User: The target is a Lin1244/Lin1753-like N-terminal domain-containing protein from Parabacteroides: MSYKENYQRMIRRNKATGYAIYDCLLKAYRKHAESMDVSGITDRDISRISEMLLVSERWIRHILCKYHLFFVITDQYYPEEEWKDEETEV

The starting binder is a nanobody: QVKLEESGGGLVQAGGSLRLSCAASGSTDSLDLMGWFRQAPGKEREFVADIILDTGSTYYADSVKGRFTIYRDNYKNTVYLQMNSLKPEDTAVYYCNALDDLTRAEYWGQGTQVTVSS

Co-folded model of the target and the binder:
Amino acid sequence: MSYKENYQRMIRRNKATGYAIYDCLLKAYRKHAESMDVSGITDRDISRISEMLLVSERWIRHILCKYHLFFVITDQYYPEEEWKDEETEV
Amino acid sequence: QVKLEESGGGLVQAGGSLRLSCAASGSTDSLDLMGWFRQAPGKEREFVADIILDTGSTYYADSVKGRFTIYRDNYKNTVYLQMNSLKPEDTAVYYCNALDDLTRAEYWGQGTQVTVSS
């Protein structure tokens, strides 16, 4: 299943809350990159998003893990689109 | 409605192992997130482990990483918690939990006592 199809499936199942969680997750990841931090999305990021959106951490982790929109390295989450869109020129 | 039944609790010596089982019955077609929580006397219930039944993705509390393993049998709607290298601080009532993916309804089992003696 393609990334776009997976995203559409996530939105259909989770509605506006799914969109908000996904948007916050991407913003957290981008903030790391902007500060030259090589880390992915951490448990601290998940806790902060949970408090901000008033949704459980279990729901956020469910979004992170069910729809193949992110992958895990060493207990941190990385978006498939940004990592998988990296091109090999040549 | 969904009913969760835990089993496998008991008394064990420190360093020992137990396997907990949680069987789901009833209207289980849209259950997807199942897991374990525990509560020691005088303490708040704490998260132990989760599994997404569809993908097999797991998540563990830091206090149990490397010692506990959650896994599933989707045909039986049963989730297991293999607990190794048990410590006295693992003593608690362990509760199975399930989340319906469509309705977000949450279900709890009755709990099973795990007692780890030194």
């Amino acid at each position: 299943m393609s990334y776009k199809e997976n995203y559409q499936r996530m939105i259909r199942r989770n509605k506006a809350t799914g969109y908000a969680i996904y948007d916050c997750l991407l913003k957290a990841y981008r903030k790391h990159a902007e500060s030259m931090d090589v880390s992915g999305i951490t448990d601290r990021d998940i806790s902060r998003i949970s408090e901000m959106l008033l949704v459980s951490e279990r729901w956020i982790r469910h979004i992170l893990c069910k729809y193949h929109l992110f992958f895990v390295i060493t207990d941190q989450y990385y978006p498939e689109e940004e990592w998988k869109d990296e091109e090999t020129e040549v | 409605q969904v009913k969760l039944e835990e089993s496998g609790g008991g008394l064990v010596q420190a360093g020992g192992s137990l396997r907990l089982s949680c069987a789901a019955s009833g209207s289980t077609d849209s259950l997807d997130l199942m897991g374990w929580f525990r509560q020691a006397p005088g303490k708040e219930r704490e998260f132990v482990a989760d599994i997404i039944l569809d993908t097999g993705s797991t998540y563990y509390a830091d206090s149990v990483k490397g010692r506990f393993t959650i896994y599933r049998d989707n045909y039986k709607n049963t989730v297991y918690l293999q607990m190794n290298s048990l410590k006295p601080e693992d003593t608690a009532v362990y509760y199975c939990n399930a989340l319906d993916d469509l309705t977000r309804a949450e279900y709890w089992g009755q709990g099973t006592q795990v007692t780890v003696s030194s």

How does it sit on the target?

Model: Every structure and outcome here comes from computational prediction, with nothing measured in a lab. Numbering runs sequentially along each chain, without an antibody scheme.

The nanobody covers a largely helical, positively charged patch. Target R58 forms salt bridges with binder D50 and E106, hydrogen-bonds to N97, and lies against L33 and F37. Target K66 pairs with binder D32 and D54 and touches T55. Binder D32 also hydrogen-bonds to target H62, while binder I52 rests on H62, C65 and K66.

Binder Y59 hydrogen-bonds to target D43 and leans on R61, and framework K65 pairs with target D75. In CDR3, D101 and L102 meet target R13, and R104 reaches target N14 and W59.

User: Each step makes swaps in the running best binder. Is the I52V, Y59Q, D101E variant predicted to be the better binder here?

Model: No, it is predicted to be far worse, so the start remains the running best. Valine trims the side chain resting on target H62, C65 and K66, glutamine removes the ring against target R61, and glutamate lengthens the acid paired with target R13. No reliable pose emerges, and the blame can't be divided among the swaps.

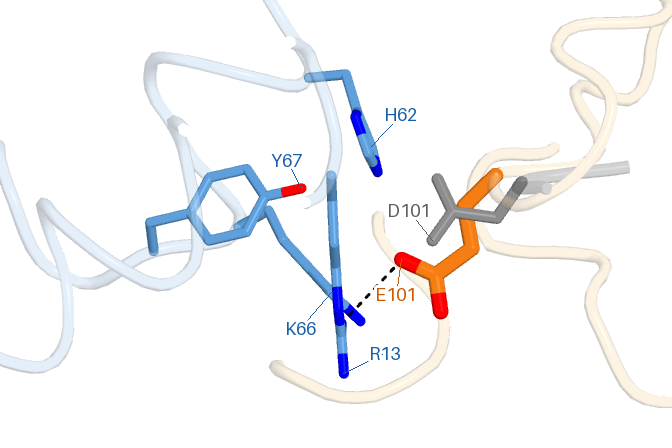
Binder swap D101E beside target R13, H62, K66 and Y67, with the old side chain gray, the new one orange and target residues blue. Throughout, dashed lines are the polar contacts of just the one model drawn; the description keeps to bonds found in a majority of the models.

User: What happens to binding in the L33F, Y59Q variant?

Model: It likely drops sharply, and the start stays. L33F puts a bulkier group against target R58, while Y59Q removes the tyrosine spanning target D43 and R61. The new contacts are uncertain. Both steps so far share Y59Q, which makes it a suspect without isolating it.

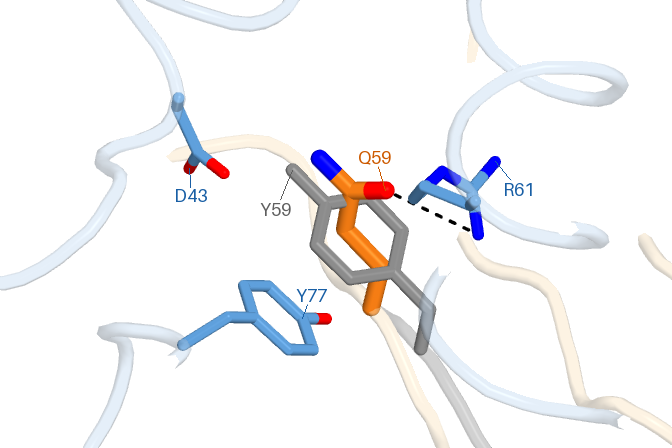
Binder swap Y59Q with target D43, R61 and Y77.

User: How does L99I look for binding?

Model: Very promising: predicted binding improves greatly, and this becomes the running best. In CDR3, L99 has no steady target contact, and isoleucine only grazes target R58, so the contacts don't explain the gain. A side chain that branches closer to the backbone may help shape the loop.

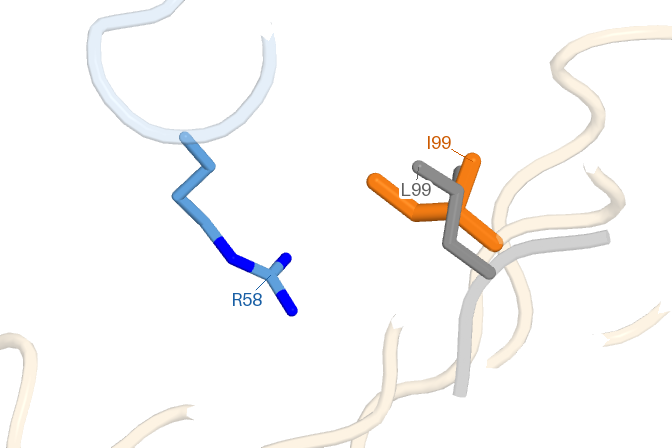
Binder swap L99I with target R58.

User: Are D50P, Y59F and R104K together likely to strengthen binding?

Model: No, they probably weaken it severely, and none is kept. Proline removes the charge paired with target R58 and constrains the backbone. Phenylalanine lacks the hydroxyl for bonding to target D43, and lysine changes the group lying on target W59. Without a dependable pose, any of these could be responsible.

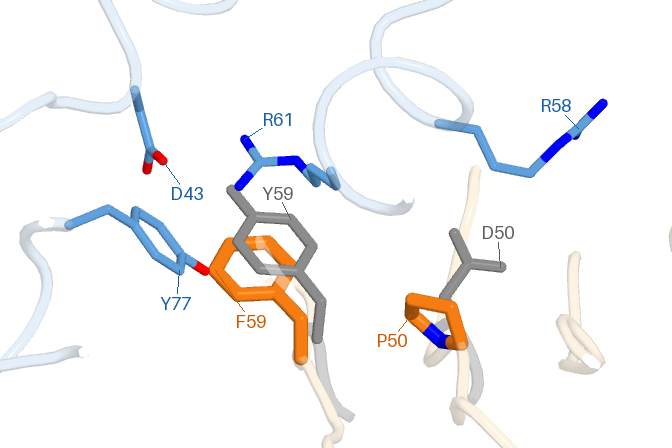
Binder swaps Y59F and D50P with target D43, R58, R61 and Y77.

User: Is binding to the target preserved in the D54T, Y59W, L102K variant?

Model: No, it is predicted to be much reduced, so the running best stands. T54 trades a salt bridge with target K66 for a hydrogen bond. Binder W59 still lies on target R61 but loses the bond to D43. K102 hardly reaches target R13, where leucine rested, perhaps because like charges repel. A new contact between binder S57 and target C65 evidently doesn't compensate.

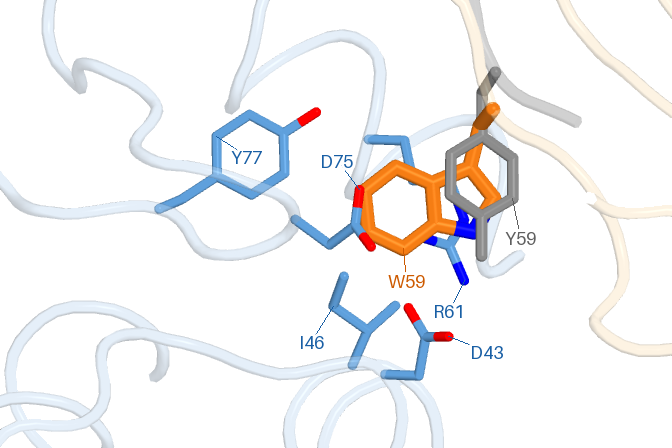
Binder swap Y59W with target D43, I46, R61, D75 and Y77.

User: Is the M34V, T55V, L102D variant predicted to be the better binder?

Model: Yes, it is predicted to be better, and all three swaps join L99I in the running best. D102 replaces leucine's packing on target R13 with a salt bridge. V55 lies against target K66 as threonine did, and V34, like methionine, only brushes target R58. Binder L33, F47 and S57 also gain contacts with target W59, R58 and C65, respectively. The new charge pair is an appealing explanation, but no swap is isolated.

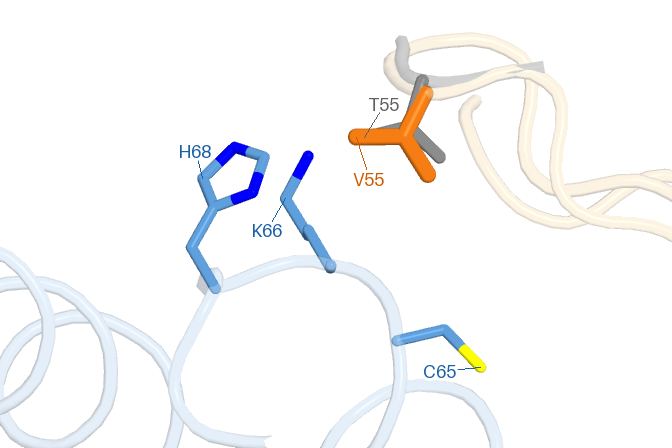
Binder swap T55V with target C65, K66 and H68.

User: What happens to binding with S57D?

Model: It likely goes down, so serine stays. Both side chains at this CDR2 position rest on target C65, leaving the loss unexplained by contacts. One possibility is that aspartate gives up some surrounding water without finding a positive partner.

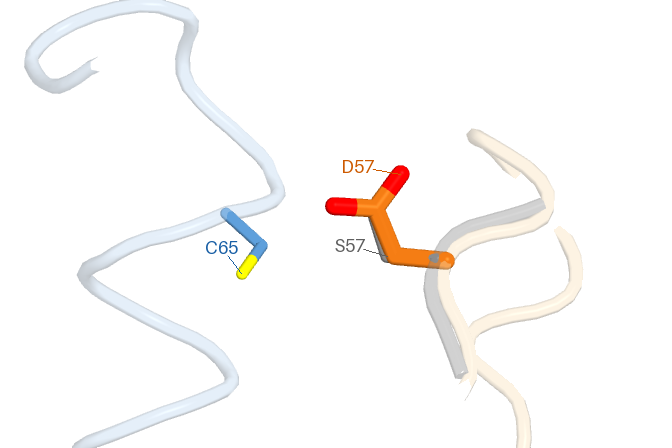
Binder swap S57D with target C65.

User: How does N97W with R104L look for binding?

Model: Poor: predicted binding deteriorates badly, and the pair is dropped. Tryptophan replaces the small amide bonded to target R58 with a large ring system. Leucine's side chain can't reproduce arginine's hydrogen bond to target N14, even if it could lie on target W59. The variant has no convincing placement, so crowding and lost bonds are only inferences.

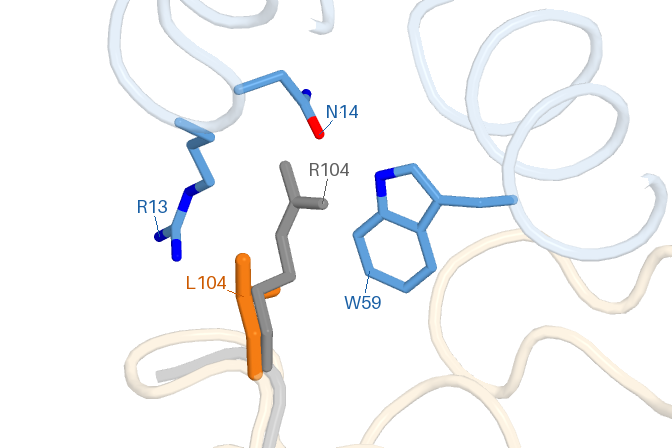
Binder swap R104L, laid onto the earlier design's pose, with target R13, N14 and W59.

User: Are V34M, N97Y and D102Y likely to strengthen binding?

Model: No, they probably weaken it greatly, and the running best is unchanged. V34M restores the original residue near target R58, N97Y replaces the amide bonded to that arginine, and D102Y removes the charge facing target R13. The resulting pose is unreliable. Bulk at binder position 97 again accompanies a large loss, though alongside other swaps.

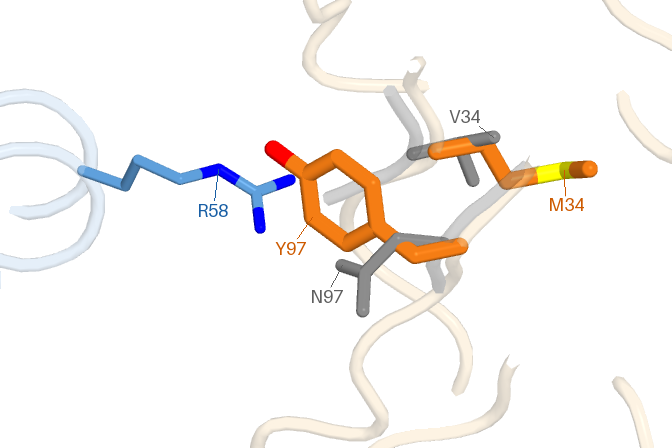
Binder swaps N97Y and V34M, laid onto the earlier design's pose, with target R58.

User: Is binding preserved with S57V and N97L?

Model: No, it is expected to fall steeply, so neither carries forward. Valine replaces the serine against target C65. Leucine is close to asparagine in size, but its side chain can't hydrogen-bond to target R58. That hints that polarity matters at binder position 97, although S57V may contribute and the new contacts can't be trusted.

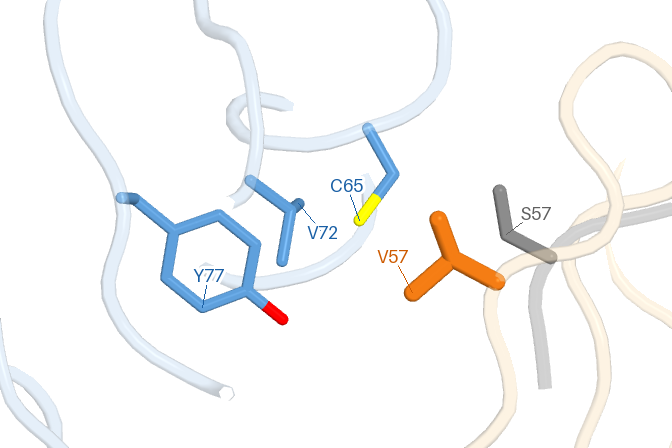
Binder swap S57V with target C65, V72 and Y77.

User: Is the R104K, E106D variant predicted to bind better?

Model: Yes, predicted binding improves, making this the running best. K104 keeps arginine's hydrogen bond to target N14 and its contact with target W59, jobs suited to a long chain with an amine tip. E106 by now only skims target R58, and the shorter D106 has no steady contact. Binder L33 and I99 lose contact with target W59, so the contacts offer no clear reason for the gain.

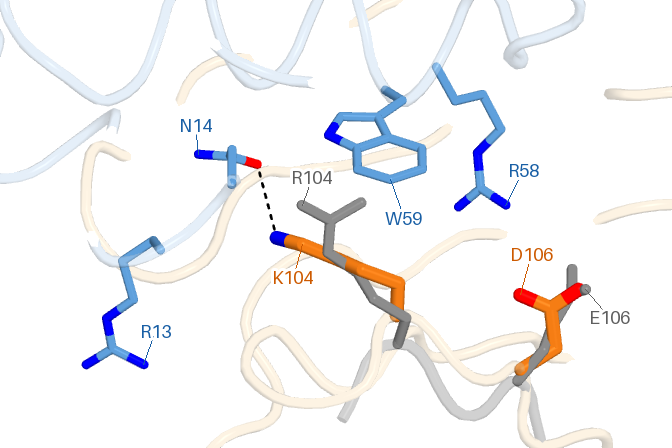
Binder swaps R104K and E106D with target R13, N14, R58 and W59.

User: What happens to binding in the D54V variant?

Model: It likely goes down, and aspartate is retained. D54 in CDR2 forms a salt bridge with target K66, whereas valine makes no lasting target contact. Binder D101 picks up a salt bridge to that lysine, but apparently this is no full substitute.

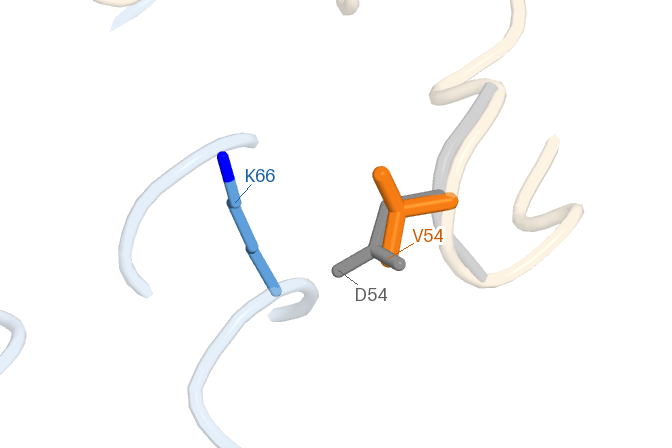
Binder swap D54V with target K66.

User: How do D32V, I52W and Y59W look for binding?

Model: Poor, with a large predicted loss, so all are discarded. D32V removes the CDR1 acid that engages target H62 and K66. I52W puts a much larger group beside target H62, and Y59W gives up the hydroxyl bonded to target D43. Lost polar contacts and crowding are both plausible, but there is no firm pose to distinguish them.

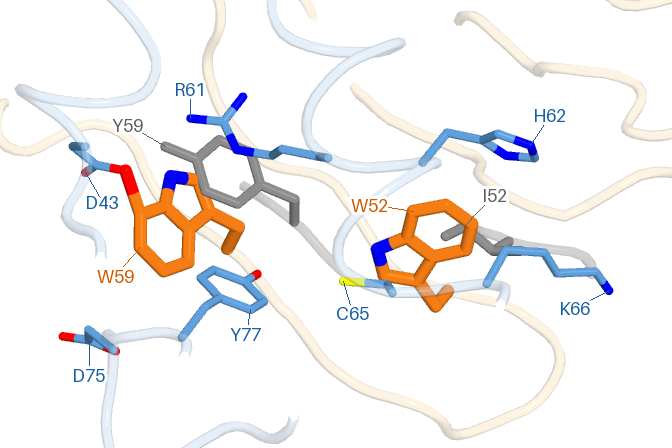
Binder swaps I52W and Y59W with target D43, R61, H62, C65 and K66.

User: Are S57N, I99V and D102L likely to strengthen binding?

Model: No, they are probably neutral, and the running best stays. N57 still rests on target C65, and V99 grazes target R58 as isoleucine does. L102 exchanges the salt bridge with target R13 for packing. That bridge therefore seems dispensable, unless the other swaps offset its loss.

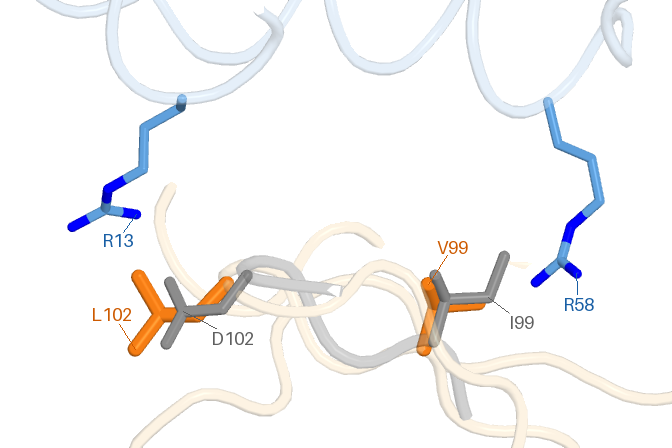
Binder swaps D102L and I99V with target R13 and R58.

User: Is binding to the target preserved with D50G?

Model: No, it is predicted to be greatly reduced, with no credible pose, so D50 stays. Glycine deletes the carboxylate paired with target R58. As a lone swap, this ties the loss to binder position 50, probably through the missing salt bridge, though extra backbone flexibility could also matter.

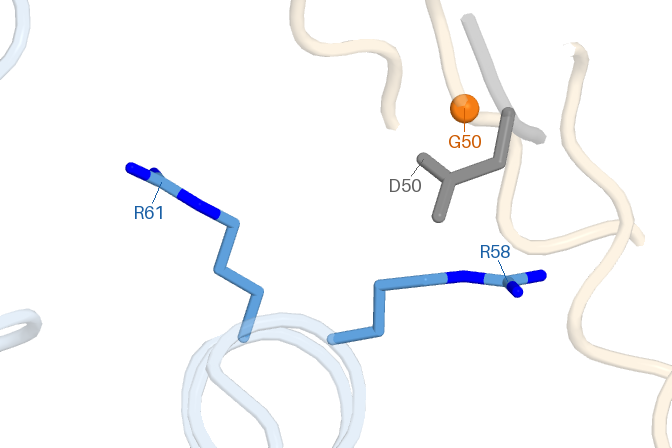
Binder swap D50G with target R58 and R61.

User: What happens to binding with S57Y, D101N and D102Y?

Model: It likely goes down, and the running best holds. Y57 keeps contact with target C65 and adds packing and a hydrogen bond to target Y77. N101 bonds to target Y67, which aspartate only brushed. Y102 lies against target R13 and hydrogen-bonds to it in place of the salt bridge.

Elsewhere, binder D50 gains packing on target R58, but binder F47 and V55 lose their contacts with target R58 and K66, respectively. The new hydrogen bonds may not repay what is given up.

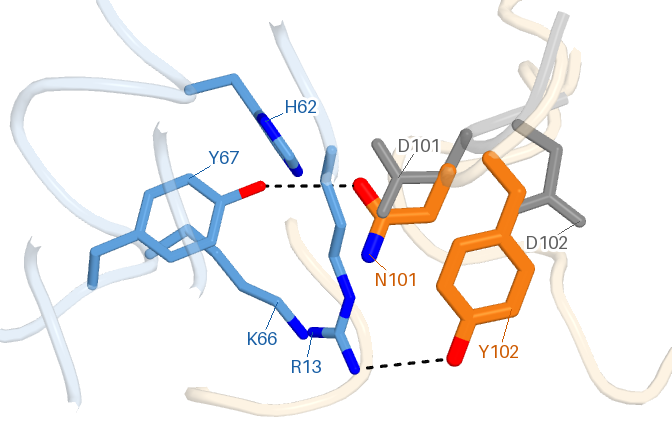
Binder swaps D101N and D102Y with target R13, H62, K66 and Y67.

User: How do D101S, D102V and K104I look for binding?

Model: Poor: modelled binding deteriorates sharply, and none is adopted. D101 touches the target only lightly, but D102 pairs with target R13, and K104 engages target N14 and W59. Stripping these charges from CDR3 leaves the complex too uncertain to show which swap matters most.

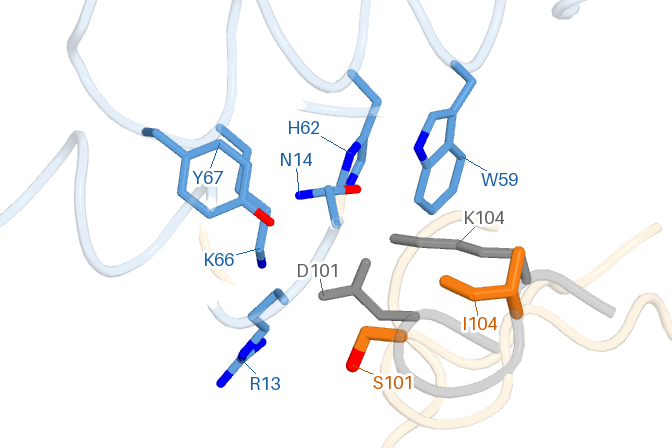
Binder swaps K104I and D101S with target R13, N14, W59, H62, K66 and Y67.

User: Which design is best overall?

Model: The one carrying M34V, T55V, L99I, L102D, R104K and E106D. It has a confidently modelled interface and is predicted to bind far better than the start.

Its sequence is: QVKLEESGGGLVQAGGSLRLSCAASGSTDSLDLVGWFRQAPGKEREFVADIILDVGSTYYADSVKGRFTIYRDNYKNTVYLQMNSLKPEDTAVYYCNAIDDDTKADYWGQGTQVTVSS

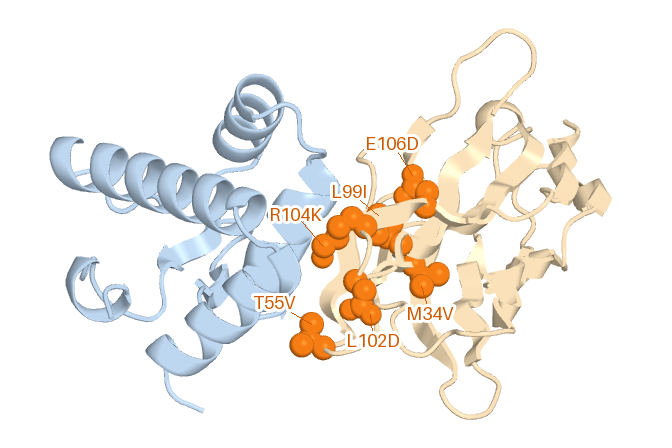
The whole final complex, with the target pale blue, the binder pale orange and side chains that differ from the start as orange spheres.

User: What does this target want from a binder?

Model: The predictions favor well-placed acids facing its basic residues. The clearest cases, each backed by a lone swap, are binder D50 against target R58 and binder D54 against target K66. Binder D32, at target H62 and K66, fits the same pattern on weaker evidence. Opposite target R13, binder position 102 seems to accept aspartate or leucine.

They also favor a small polar N97 at target R58, a tyrosine at binder position 59 spanning target D43 and R61, and lysine or arginine at binder position 104 for target N14 and W59, though these preferences rest on combined swaps. Binder L33, F37, F47, I52 and V55 supply the surrounding nonpolar packing. At binder position 99, isoleucine is strongly preferred to leucine despite little direct contact.

The predictions argue against removing the binder's acids at 50 and 54 or adding one at 57, where a small neutral residue suits target C65. More tentatively, they disfavor bulky or greasy residues at 97, nonpolar ones at 104, and replacing Y59.